The binder covers a patch of beta strands and adjoining loops on a cupin type-2 domain-containing protein from Chloroflexota, where hydrophobic side chains lie among glutamates and other polar residues. Nothing here is measured in a lab: both the structures and the effect of each mutation are computed.

Target sequence: MPFCNIKSRPELEVAPNAMTKTFWGENMLLSLIKLQPHTEVPTHRHTHEQVGIVLEGEVLLWIGNEQCLLKSGDCFIVPSNVDHGACTEASHSLIADIFSPIREEFIY

Starting minibinder, 80 residues: GEKEKNKQLQRLFFDMFAKARPFQFRVLKRLEKKGLDINNMSPEEFLKEFKKMKFDEKEEKVMEKYGDEFLKRLEKLVKQ

On binder helix 1, Q10 meets target E66 and Q67, and F14 lies against target W62 and Q67. Helix 2 sets R21 against target W62 and F25 against a patch including L60 and L69, while its R26, K29 and E32 form salt bridges with target E89, E58 and K71, respectively. All mutations are in the binder, and each trial is compared with the parent sequence, meaning the best design so far.

## Trial 1: F14Y

F14Y leaves predicted affinity about the same and is not kept. Tyrosine preserves the packing against target W62 and Q67 and also reaches N65, with no evident benefit.

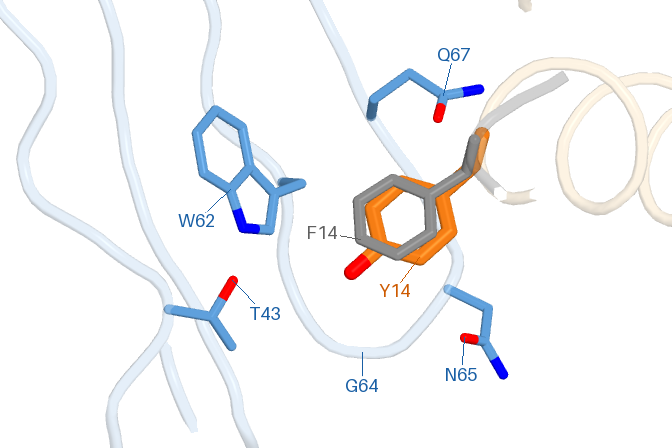
F14Y beside target W62, N65 and Q67, with the old side chain gray, the new one orange and target residues blue. The close-ups each come from a single predicted structure, whose polar contacts are dashed; a bond that most other predictions lack is treated as absent in the text.

## Trial 2: F25R

F25R is predicted to bind worse and is dropped. Phenylalanine rests on target V59, L60, L69, T88 and E89, whereas the arginine variant cannot be placed reliably. A charged group probably suits this partly hydrophobic patch poorly.

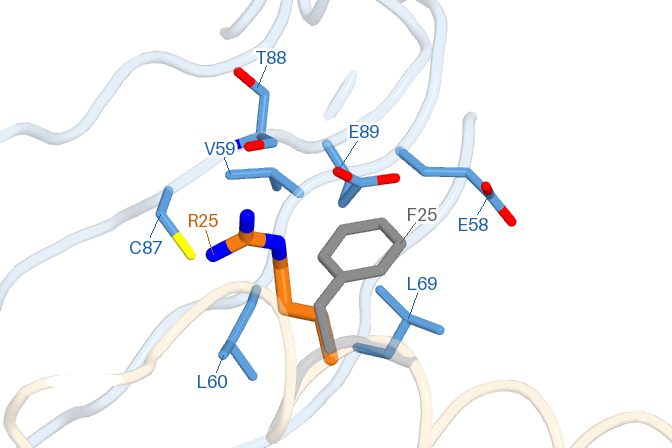
F25R laid onto the parent's pose, near target L60, L69 and E89.

## Trial 3: F25W

With F25W, predicted binding is essentially unchanged, so F25 stays. Tryptophan covers much the same patch, trading target L60 for E58, while binder Q10 loses a backbone hydrogen bond to target Q67. A larger aromatic ring seems tolerable here.

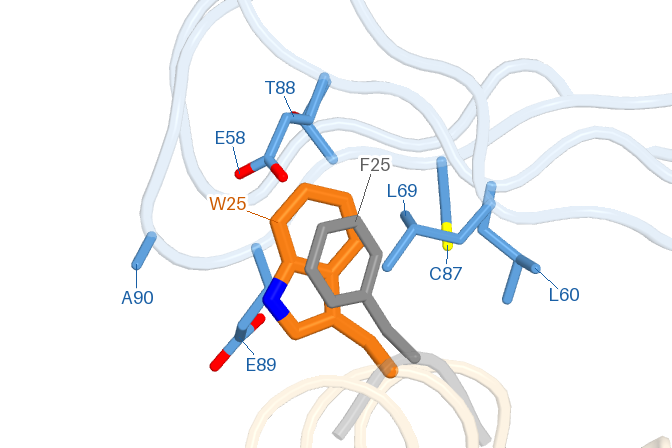
F25W among target E58, L60, L69 and E89.

## Trial 4: R11M+R21Y+E32L+N39D

R11M+R21Y+E32L+N39D is computed to be unfavorable and is discarded. In the parent sequence, R11 grazes target N65, R21 lies against W62, E32 pairs with K71, and loop residue N39 hydrogen-bonds to the Q67 backbone. The variant has no dependable docked structure, and no single mutation can be blamed.

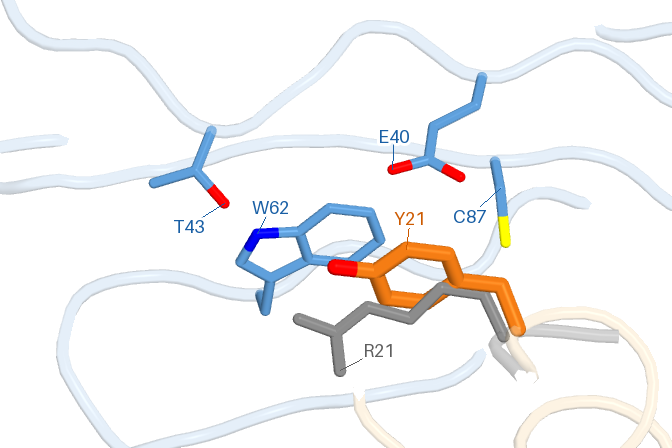
R21Y laid onto the parent's pose, near target E40 and W62.

## Trial 5: R21F

Predicted affinity falls with R21F, so arginine stays. R21 lies against target W62, and with phenylalanine the binder's placement becomes uncertain. Arginine can stack its positive charge on a tryptophan ring, which may be why a neutral aromatic is a poor substitute.

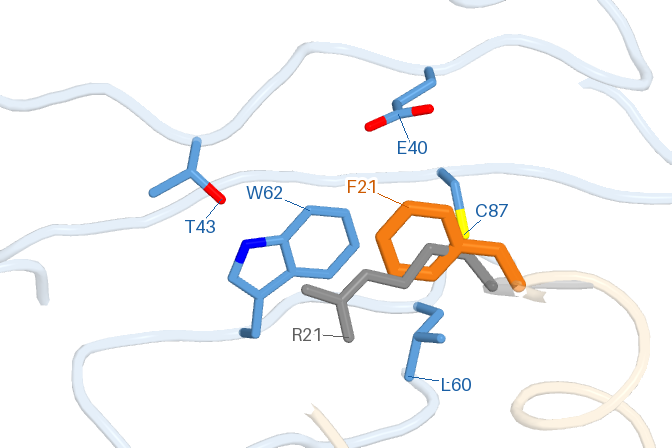
R21F near target E40, L60 and W62.

## Trial 6: Q10H+R11Y+F25Y+N39I

Q10H+R11Y+F25Y+N39I is computed to be roughly neutral and is not adopted. H10 touches target Q67 without glutamine's hydrogen bonds, Y11 remains peripheral, and I39 has no stable contact. Y25 keeps the aromatic packing, reaches target C87 and hydrogen-bonds to E58. Gains and losses may cancel.

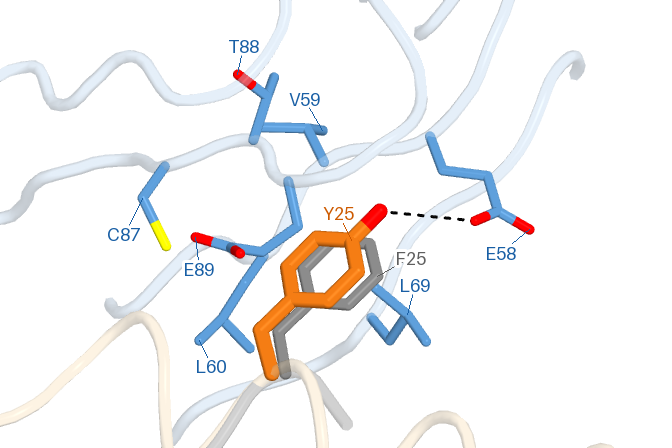
F25Y with target E58, L60, L69 and C87.

## Trial 7: F14Y+R21K+F25N+R26A

F14Y+R21K+F25N+R26A is predicted to destabilize the complex and is rejected. No trustworthy arrangement emerges. F14Y alone is neutral, so suspicion falls on helix 2, which loses the arginine against target W62, the ring on L60 and L69, and the salt bridge to E89.

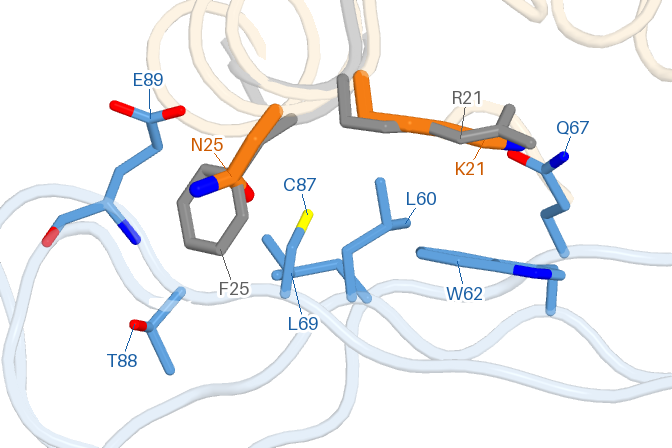
F25N and R21K near target L60, W62, L69 and E89.

## Trial 8: Q10K

Q10K is predicted to bind far more tightly and gives the new parent sequence. Glutamine's hydrogen bonds with target Q67 give way to a salt bridge with E66, and matching that negative charge is the likely benefit. Elsewhere, binder F25 and R26 gain packing against target C87 and E89, while binder F14 and E32 lose theirs against W62 and K71.

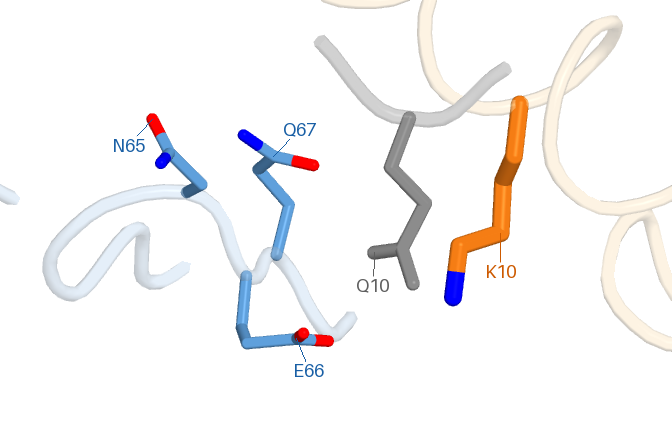
Q10K beside target N65, E66 and Q67.

## Trial 9: K19P

K19P makes no real difference to predicted binding and is not kept. The position lies in the loop between binder helices 1 and 2, where neither residue consistently touches the target.

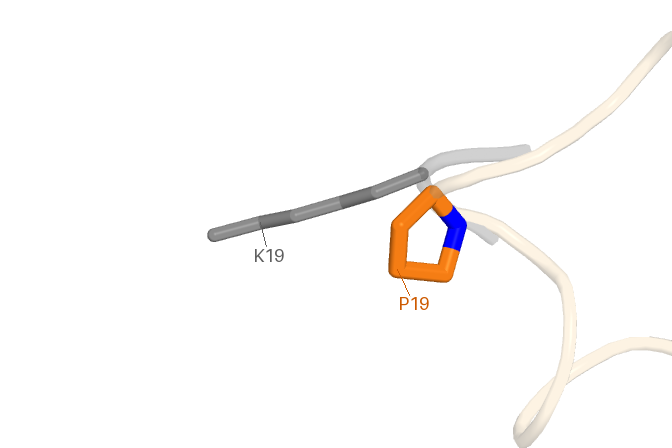
K19P, with no target residue close enough to draw.

## Trial 10: F14N

Predicted affinity rises sharply with F14N, which joins Q10K in the parent sequence. Phenylalanine by now leans only on target Q67, whereas asparagine sits against N65 and makes a backbone hydrogen bond with Q67. Binder K10 gains packing with target E66 and its own backbone hydrogen bond to Q67, which binder F13 now also touches. A small polar side chain may let helix 1 settle against this strand in a way phenylalanine and tyrosine do not.

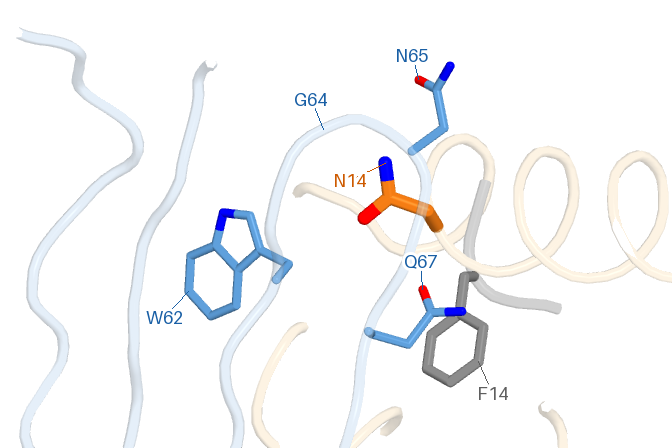
F14N beside target W62, G64, N65 and Q67.

## Trial 11: R11Y+R21Y+F25I+R26A

R11Y+R21Y+F25I+R26A is predicted to bind far worse and is dropped. It replaces the side chains facing target N65, E40 and W62, the leucine patch, and E89. The new contacts cannot be assigned reliably, but disturbing so much of helix 2 plausibly explains the loss.

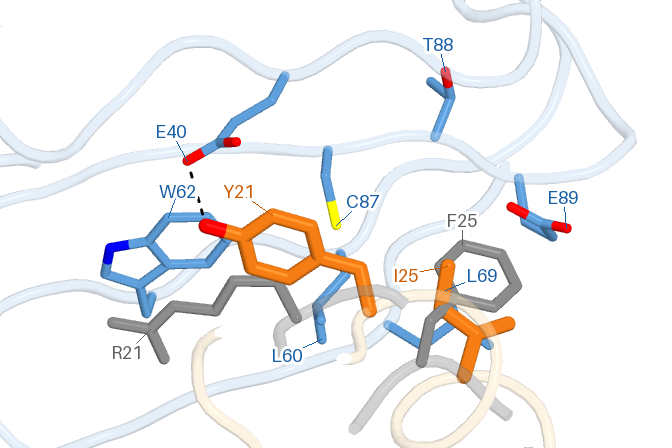
F25I and R21Y near target E40, L60, W62 and L69.

## Trial 12: E2A

For E2A, predicted affinity holds steady, and the parent sequence stands. Neither glutamate nor alanine makes lasting contact with the target from the start of helix 1.

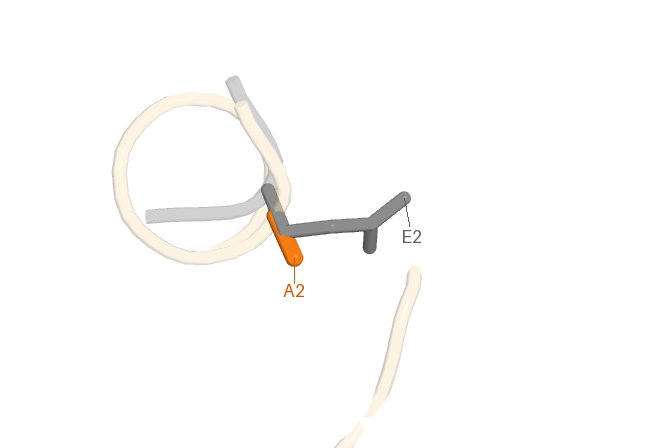
E2A, with no target residue near enough to show.

## Trial 13: F25W+R26Y+L28G+N39Q

F25W+R26Y+L28G+N39Q is computed to be strongly unfavorable and is discarded. Its binding geometry is unresolved. F25W is tolerated alone in an earlier background, and binder L28 and N39 only brush the target around Q67. Losing the salt bridge to target E89 or loosening helix 2 with glycine could be responsible, but neither is isolated.

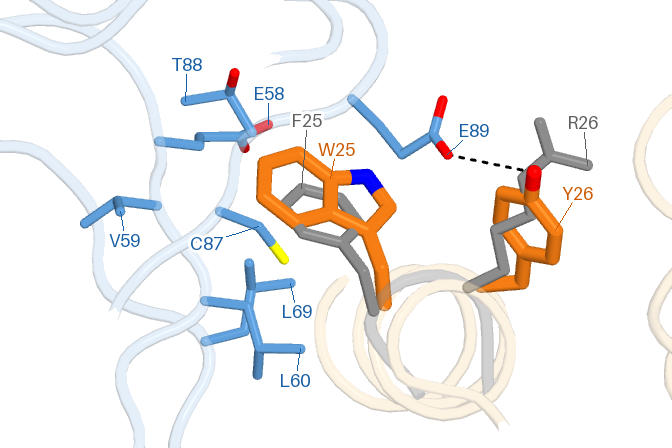
F25W and R26Y near target L60, L69 and E89.

## Trial 14: R21Q

R21Q is predicted to bind far more weakly, so R21 remains. Arginine now lies against both target E40 and W62, while the glutamine variant finds no convincing placement. Since phenylalanine also does poorly, a long, positively charged side chain seems to matter here.

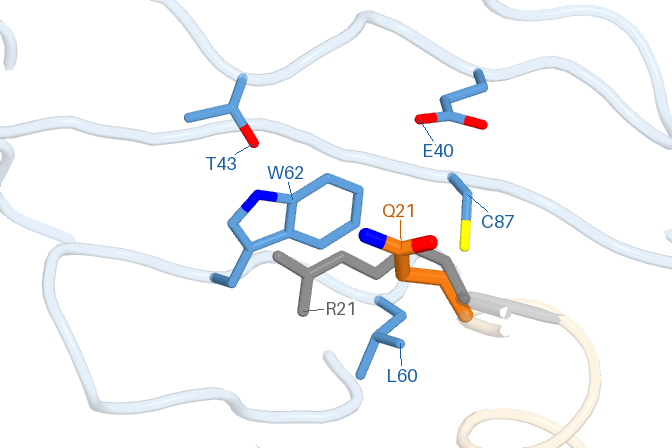
R21Q near target E40, T43 and W62.

## Trial 15: K19P

K19P, now on the parent sequence carrying N14, is predicted to bind worse and is left out. Position 19 still makes no regular target contact, but binder K10 loses its backbone hydrogen bond to target Q67, and binder R21 its packing with E40. Proline may shift the flanking helices, disrupting contacts that the parent sequence of trial 9 lacks.

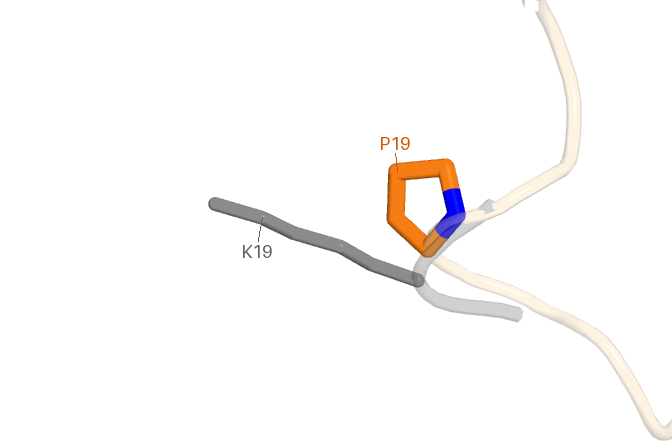
K19P, with no target residue within drawing range.

## Trial 16: R11A+E32D+E60K+D68P

R11A+E32D+E60K+D68P is predicted to stabilize the complex and is carried forward. A11 still touches target N65, and D32 keeps the salt bridge to target K71 while remaining near the like-charged E58. Binder positions 60 and 68, on helix 4, have no persistent target contact before or after. Binder Q24 gains packing with target L60, and binder N14 and L28 with Q67, while F25 loses its contact with target E58. The mutated residues' own contacts do not explain the gain, and none can take individual credit.

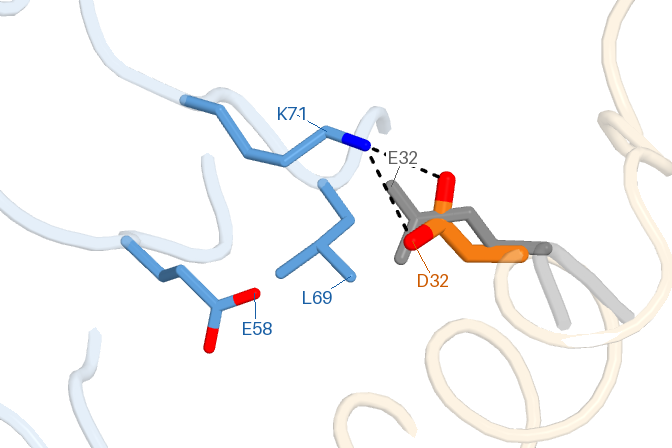
E32D near target E58, L69 and K71.

## The overall best design

The best design carries Q10K+R11A+F14N+E32D+E60K+D68P and is predicted to bind far better than the start, with a confidently modelled interface.

Final sequence: GEKEKNKQLKALFNDMFAKARPFQFRVLKRLDKKGLDINNMSPEEFLKEFKKMKFDEKEKKVMEKYGPEFLKRLEKLVKQ

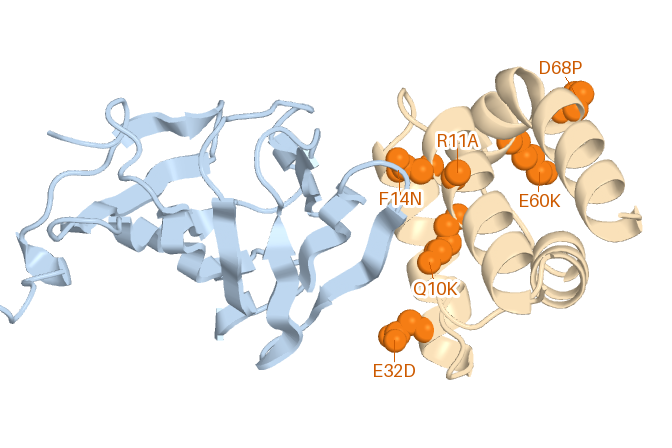
The final complex, with the target pale blue, the binder pale orange and side chains that differ from the start as orange spheres.

## What this target wants from a binder

On binder helix 1, the predictions favor lysine at 10 to pair with target E66, and asparagine rather than an aromatic at 14, where it ends up hydrogen-bonding with target G64 and Q67.

On helix 2, they favor arginine at 21 against target E40 and W62, and an aromatic at 25 over target V59, L60 and L69. Phenylalanine suffices, tryptophan is about equal, and tyrosine appears tolerated in combination. Binder R26, K29 and D32 supply complementary charges for target E89, E58 and K71, although no trial tests these pairs individually.

The predictions argue against phenylalanine or glutamine at 21, arginine at 25, and proline at 19 once N14 is present. Every combination that replaces several target-facing residues of helix 2 is also computed to be unfavorable.